Engineer: The target is an Arm DNA-binding domain-containing protein from Enterobacteriaceae, with this sequence: MPPEEQKIINNQMIKSLEARSKPYKFSIGRGLFLLVNPTGSKCWRMKYRINGKEKSIAFGTWPDVTIN

The starting nanobody, numbered sequentially along its chain, is: QVQLQESGGGLVQAGGSLRLSCAASGRGFSSYDFGWFRQAPGKEREFVAAILRHYNPTKYVDSVKGRFTISRDNSKNTVYLEMNSLKPEDTAVYYCGATTKLSSRIYSTELYDYWGQGTQVTVSS

In silico complex, binder last:
Amino acid sequence: MPPEEQKIINNQMIKSLEARSKPYKFSIGRGLFLLVNPTGSKCWRMKYRINGKEKSIAFGTWPDVTIN
Amino acid sequence: QVQLQESGGGLVQAGGSLRLSCAASGRGFSSYDFGWFRQAPGKEREFVAAILRHYNPTKYVDSVKGRFTISRDNSKNTVYLEMNSLKPEDTAVYYCGATTKLSSRIYSTELYDYWGQGTQVTVSS
């Protein structure tokens, strides 16, 4: 199991995430993740549960929304 | 339930700096997203900046990017707005808002359930 979780989560690391042929998720933690689209856009999302179903909500794209 | 109190406003010359504080009392500070909004006379309350609850994602209105910094200190239950390179157009009453709701509309006043009383910022030319 790779220990990449010890990495500092910062804007440089996010910038380094490369697009792939299909959308993929890059987990930050506590339900927060980036959806990296084939276009190269990186969309912030938060997982939540409603009526027993897990869903996510988008709240902006990097770097319009950045990490402190 | 959270109660919010803004402080740190005042009169400052153009080009100057101010740091606003939003002290939160009550429980669950770490479960809230916070926003700063401002209202100039005769205008609607407009979005300035938001900071989200986990890992502190932040968003700014374009007119303040590079000049304002939102931050939070969970140990002091306080949200800050550091305002640099102030302009007369930044003159307004500044309000902090808080919400537990998750929404794509973090710029919208309707998302925020709790508000402070506001603090006046006046930037003279």

Analyst: All the structures and binding effects here come from computational prediction, with nothing measured.

Engineer: What is the verdict on p.Ser104Phe in the binder's CDR3?

Analyst: Detrimental, by prediction. The serine only grazes the target's Ile57, Ala58 and Phe59. With phenylalanine there, the binder cannot be placed reliably, so no contacts explain the loss. The starting design stays.

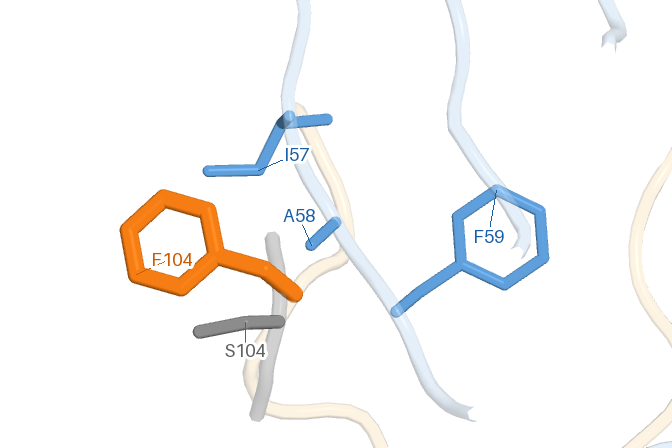
Close-up of p.Ser104Phe laid onto the earlier pose, with the old side chain gray, the new one orange and target Ile57, Ala58 and Phe59 blue. These views use one predicted model apiece and draw its polar contacts as dashes; the text goes by what most predictions agree on, which may be fewer bonds.

Engineer: Is the p.Leu52Arg variant, in CDR2, a poorer binder than the best design so far?

Analyst: Yes, it is predicted to be poorer. The leucine rests against target Phe59, while the arginine variant has no dependable pose. A charged side chain may be a poor substitute at this hydrophobic contact.

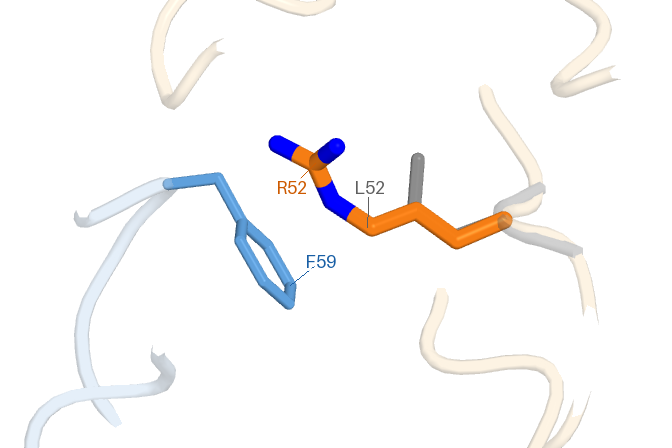
Close-up of p.Leu52Arg laid onto the earlier pose, with target Phe59.

Engineer: Tighter or looser binding after p.Leu52Lys?

Analyst: Looser, as modelled, and again the binder's placement is uncertain. Both positively charged replacements fare worse than leucine, which suggests that target Phe59 favors a nonpolar neighbor here.

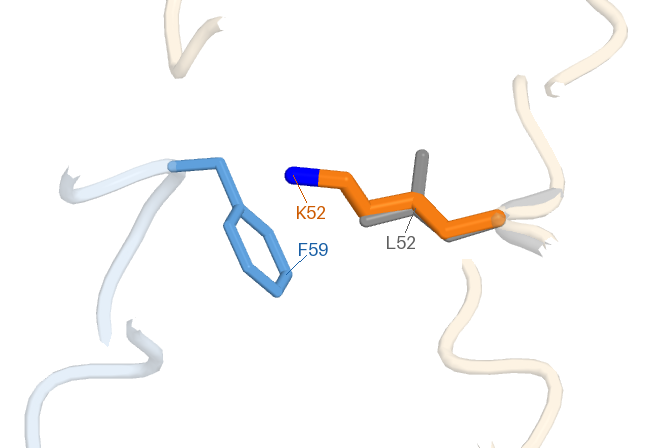
Close-up of p.Leu52Lys laid onto the earlier pose, with target Phe59.

Engineer: Is the p.Tyr55Val variant, also in CDR2, a stronger binder?

Analyst: No, it is predicted to be weaker. The tyrosine lies across the target's Ile28, Gly29, Arg30, Leu32 and Ile67. The valine variant yields no trustworthy pose, and its short side chain probably cannot cover that much surface. The starting design still leads.

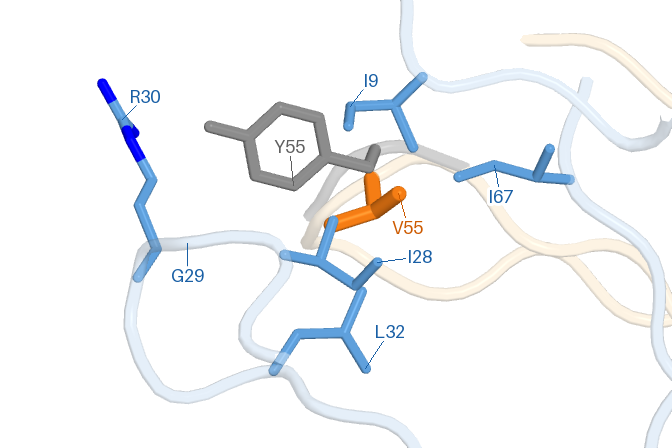
Close-up of p.Tyr55Val laid onto the earlier pose, with target Ile28, Gly29, Arg30, Leu32 and Ile67.

Engineer: Does p.Pro57Leu, in CDR2, make this a better or a worse binder?

Analyst: A far better one, by prediction. The proline touches target Leu32 and Phe59. Leucine keeps both and also reaches Trp44, Val65 and Ile67, apparently filling a hydrophobic pocket that proline leaves partly empty.

Elsewhere, binder Leu102 gains contact with target Ile57, and binder Asp62 no longer sits near the like charge of target Asp64. The binder's His54 and Asn56 stop resting against target Arg30 and Asn68, respectively. This variant becomes the best design so far, and the next round builds on it.

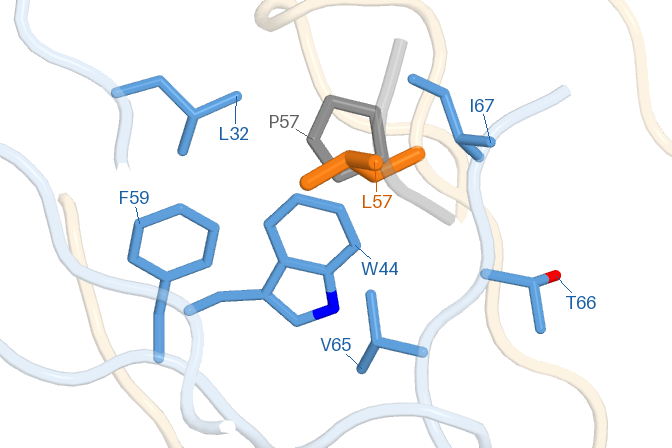
Close-up of p.Pro57Leu, with target Leu32, Trp44, Phe59, Val65 and Ile67.

Engineer: What is the verdict on p.Lys59Gln, further along CDR2?

Analyst: Predicted to be detrimental. The lysine forms a salt bridge with target Asp64 and leans on Val65. Glutamine touches both but, being neutral, cannot make the salt bridge, which is the likely cost. Binder Tyr55 also loses contact with target Ile67. The lysine stays.

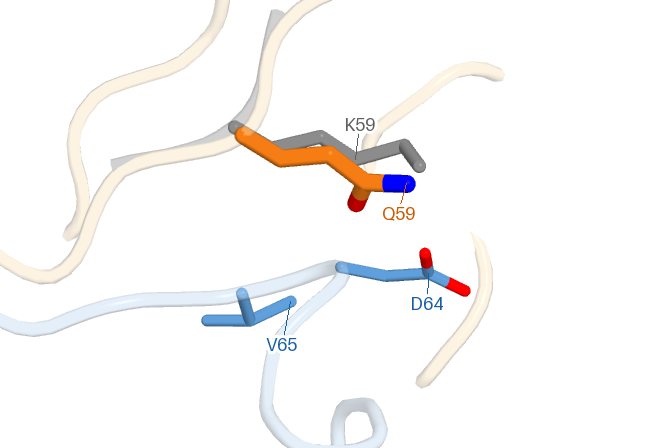
Close-up of p.Lys59Gln, with target Asp64 and Val65.

Engineer: Is the p.Leu57Thr variant a poorer binder than the best design so far?

Analyst: Yes, far poorer in the prediction. The leucine nestles among target Leu32, Trp44, Phe59, Val65 and Ile67, whereas threonine leaves the pose unresolved. It is shorter and carries a hydroxyl, so it probably suits that greasy pocket badly.

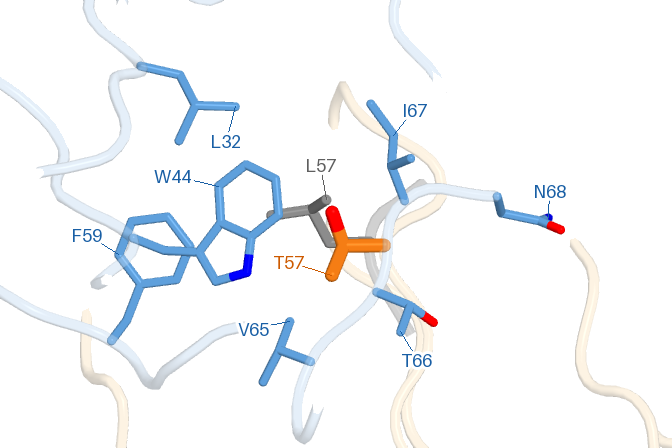
Close-up of p.Leu57Thr laid onto the earlier pose, with target Leu32, Trp44, Phe59, Val65 and Ile67.

Engineer: Tighter or looser binding after p.Tyr55Val, now that the binder carries Leu57?

Analyst: Much looser, as computed. Here the tyrosine covers target Ile28, Gly29, Leu32 and Ile67, and valine again gives no reliable placement. The neighboring leucine does not seem to make the ring dispensable.

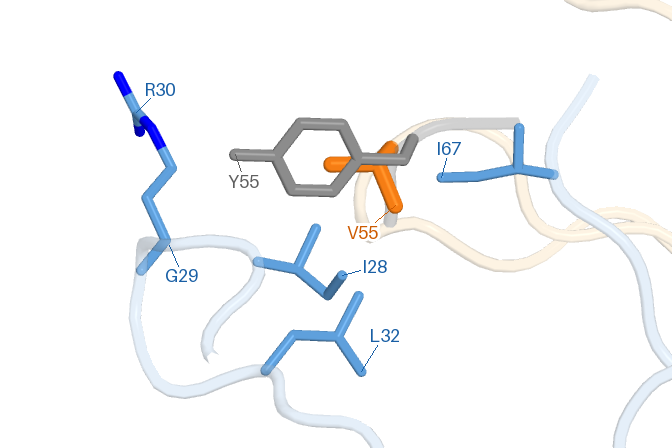
Close-up of p.Tyr55Val, with target Ile28, Gly29, Leu32 and Ile67.

Engineer: Is the p.Ser103Tyr variant, in CDR3, a stronger binder?

Analyst: No, it is expected to be weaker. The serine just brushes target Ala58 and Phe59, while tyrosine settles against target Ile57. Meanwhile binder Tyr55 loses contact with target Ile67, and binder Thr58 loses a hydrogen bond to target Thr66. Accommodating the ring may shift the binder enough to disturb CDR2, so the serine stays.

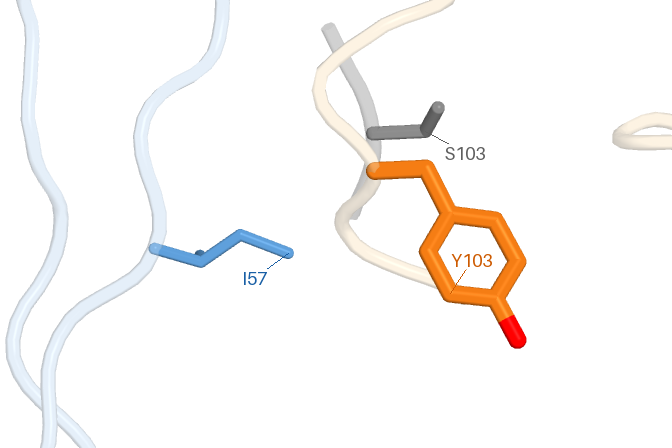
Close-up of p.Ser103Tyr, with target Ile57.

Engineer: Does p.Leu57Ile make this a better or a worse binder?

Analyst: A far worse one, by prediction. No credible pose remains to compare with leucine's fit in the pocket around target Trp44. Isoleucine has the same size and similar hydrophobicity but branches closer to the backbone, so shape appears to matter here.

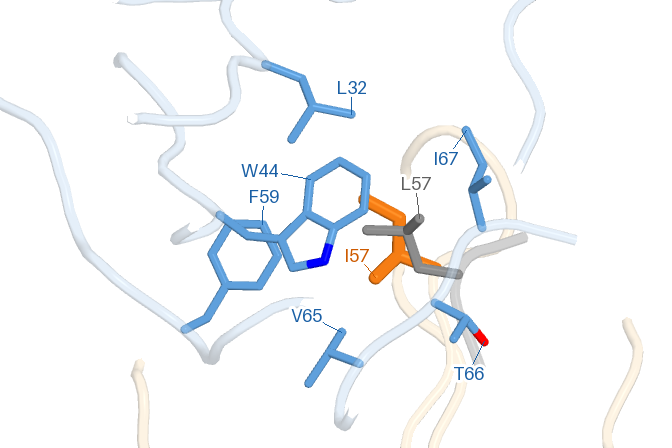
Close-up of p.Leu57Ile, with target Leu32, Trp44, Phe59, Val65 and Ile67.

Engineer: What is the verdict on p.Leu57Phe?

Analyst: Strongly detrimental, as modelled, with the binder's position again in doubt. The rigid ring may be too bulky for the space leucine fills between target Leu32, Trp44, Phe59, Val65 and Ile67. Proline, threonine, isoleucine and phenylalanine all trail leucine, which suggests a closely fitted pocket. Binder Leu57 stays.

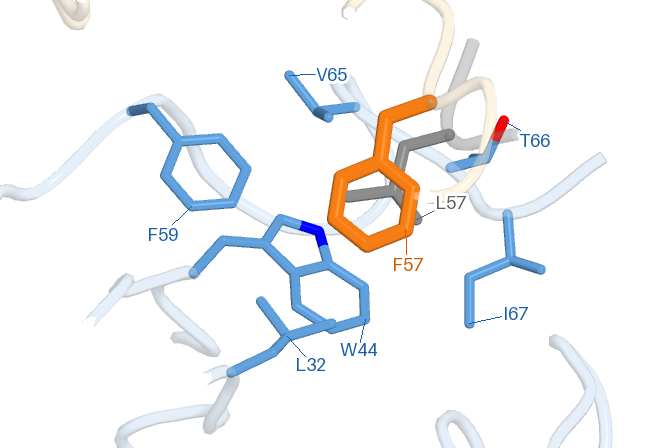
Close-up of p.Leu57Phe, with target Leu32, Trp44, Phe59, Val65 and Ile67.

Engineer: Is the p.Leu102Trp variant, in CDR3, a poorer binder than the best design so far?

Analyst: Yes, it is predicted to be poorer. Leucine and tryptophan both contact target Met46, Ile57 and Phe59, so the extra bulk finds no new partner. Binder Tyr55 also slips off target Gly29, perhaps because the larger side chain nudges the interface. The leucine is kept.

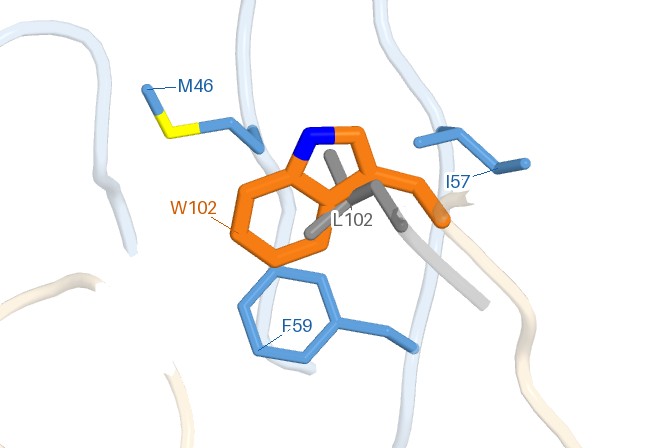
Close-up of p.Leu102Trp, with target Met46, Ile57 and Phe59.

Engineer: Tighter or looser binding after p.Tyr55Asp?

Analyst: Far looser, by prediction, and the variant cannot be positioned with any certainty. Aspartate swaps the ring lying over target Ile28, Gly29, Leu32 and Ile67 for a short, charged group. Like valine it probably covers too little, and burying a charge on that nonpolar surface would add to the cost.

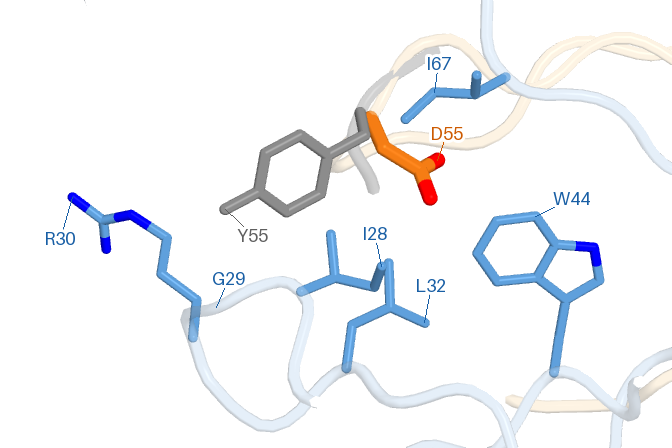
Close-up of p.Tyr55Asp laid onto the earlier pose, with target Ile28, Gly29, Arg30, Leu32 and Ile67.

Engineer: Is the p.Ser104Leu variant a stronger binder?

Analyst: No, it is computed to be much weaker. In the best design so far, the serine sits against target Phe59. Leucine keeps that contact and adds target Ala58, so the contacts do not explain the drop. The serine stays.

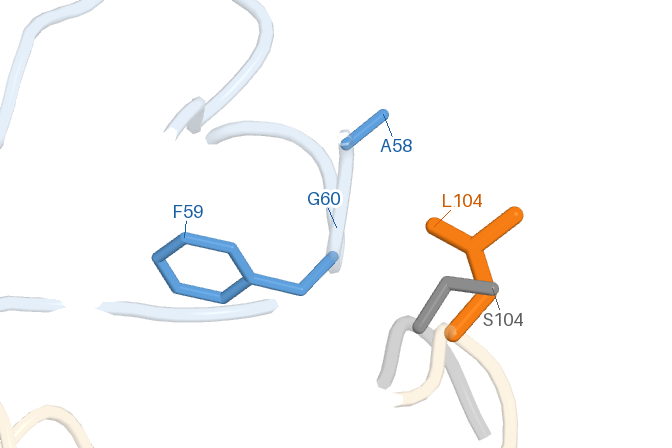
Close-up of p.Ser104Leu, with target Ala58, Phe59 and Gly60.

Engineer: Does p.Ser104Phe make a better or a worse binder, now that Leu57 is in place?

Analyst: A better one, by prediction. Where serine meets only target Phe59, the ring spreads over Ala58, Phe59 and Gly60. A flat ring may lie along this small-residue stretch of strand better than branched leucine does. The gain comes even though binder Lys59 loses contact with target Val65, and binder Leu102 with target Ile57.

The same replacement hurt the starting design, which differs only in having proline at binder position 57. Leucine there may set the binder in a pose where the ring can help. With both Leu57 and Phe104, this is now the best design so far.

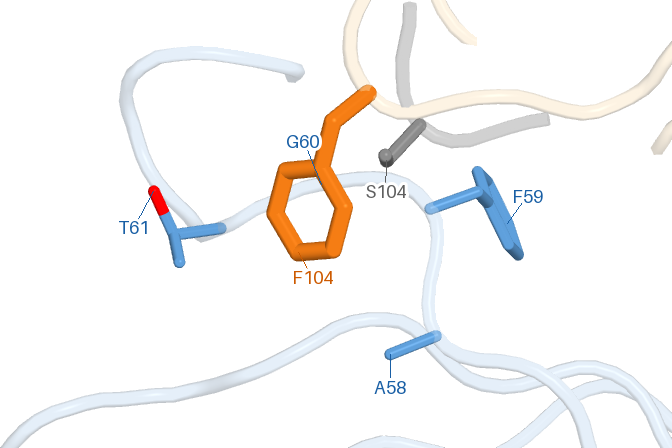
Close-up of p.Ser104Phe, with target Ala58, Phe59, Gly60 and Thr61.

Engineer: What is the verdict on p.Leu52Phe?

Analyst: Beneficial, as modelled. The leucine touches only target Phe59, while phenylalanine keeps that contact and extends to Val65. Binder Phe104 also gains contact with target Thr61. Unlike arginine and lysine, tried on the starting design, the ring adds bulk without charge, which plausibly suits this hydrophobic surface. The replacement is carried forward.

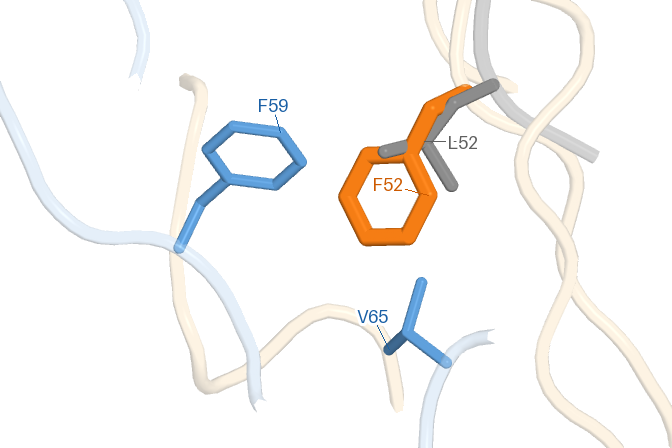
Close-up of p.Leu52Phe, with target Phe59 and Val65.

Engineer: Is the p.Thr58Val variant, in CDR2, a poorer binder than the best design so far?

Analyst: No, it is predicted to be about equivalent. The threonine holds target Thr66 through a backbone-to-backbone hydrogen bond. Valine preserves that bond and adds a contact with target Asn68. The two side chains are similar in shape and the bond needs no hydroxyl, which probably explains the tie. The threonine stays.

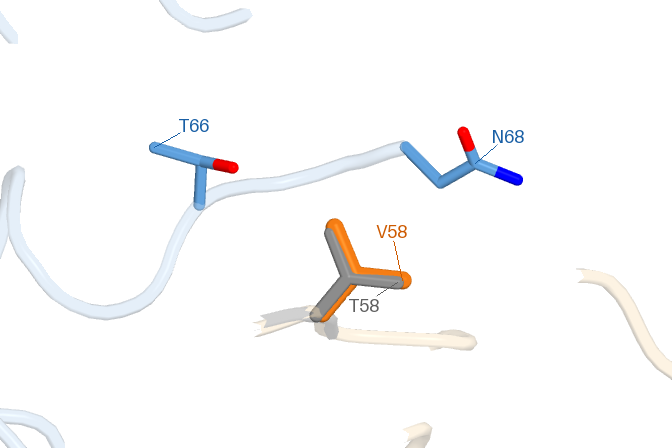
Close-up of p.Thr58Val, with target Thr66 and Asn68.

Engineer: Which design is best overall?

Analyst: The one combining p.Pro57Leu, p.Ser104Phe and p.Leu52Phe. It is predicted to bind far better than the starting design, and its modelled interface is well defined. Its sequence is: QVQLQESGGGLVQAGGSLRLSCAASGRGFSSYDFGWFRQAPGKEREFVAAIFRHYNLTKYVDSVKGRFTISRDNSKNTVYLEMNSLKPEDTAVYYCGATTKLSFRIYSTELYDYWGQGTQVTVSS

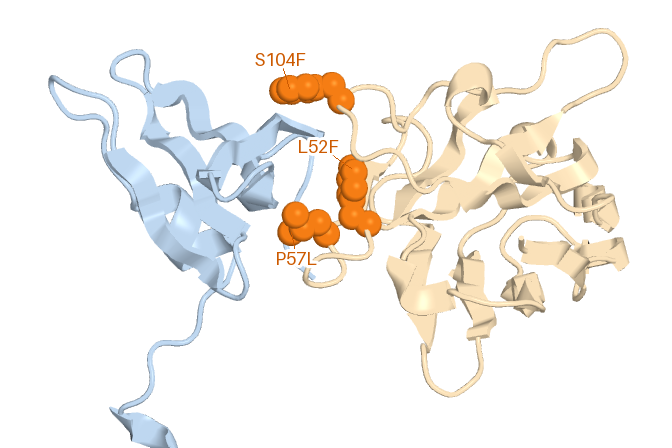
The whole final complex, with the target pale blue, the binder pale orange and the side chains that differ from the start as orange spheres.

Engineer: What does this target want from a binder?

Analyst: The predictions favor closely fitted hydrophobic side chains around target Phe59. The largest gain comes from leucine at binder position 57, in the pocket formed by target Leu32, Trp44, Phe59, Val65 and Ile67. Around it they favor aromatic rings: binder Tyr55 over target Ile28, Gly29 and Leu32, binder Phe52 against target Phe59 and Val65, and, once Leu57 is present, binder Phe104 along target Ala58 to Thr61. Binder Leu102 covers target Met46 and Phe59, and binder His54, untested here, also meets Met46.

At the polar edge, they favor a positive charge at binder position 59 to pair with target Asp64. Binder position 58 bonds to target Thr66 through its backbone and accepts threonine or valine.

On the binder, they argue against positive charge at position 52, short side chains at 55, and every alternative to leucine tried at 57. They also disfavor tryptophan at 102, tyrosine at 103 and leucine at 104, so added hydrophobic bulk appears to help only where its shape matches the target.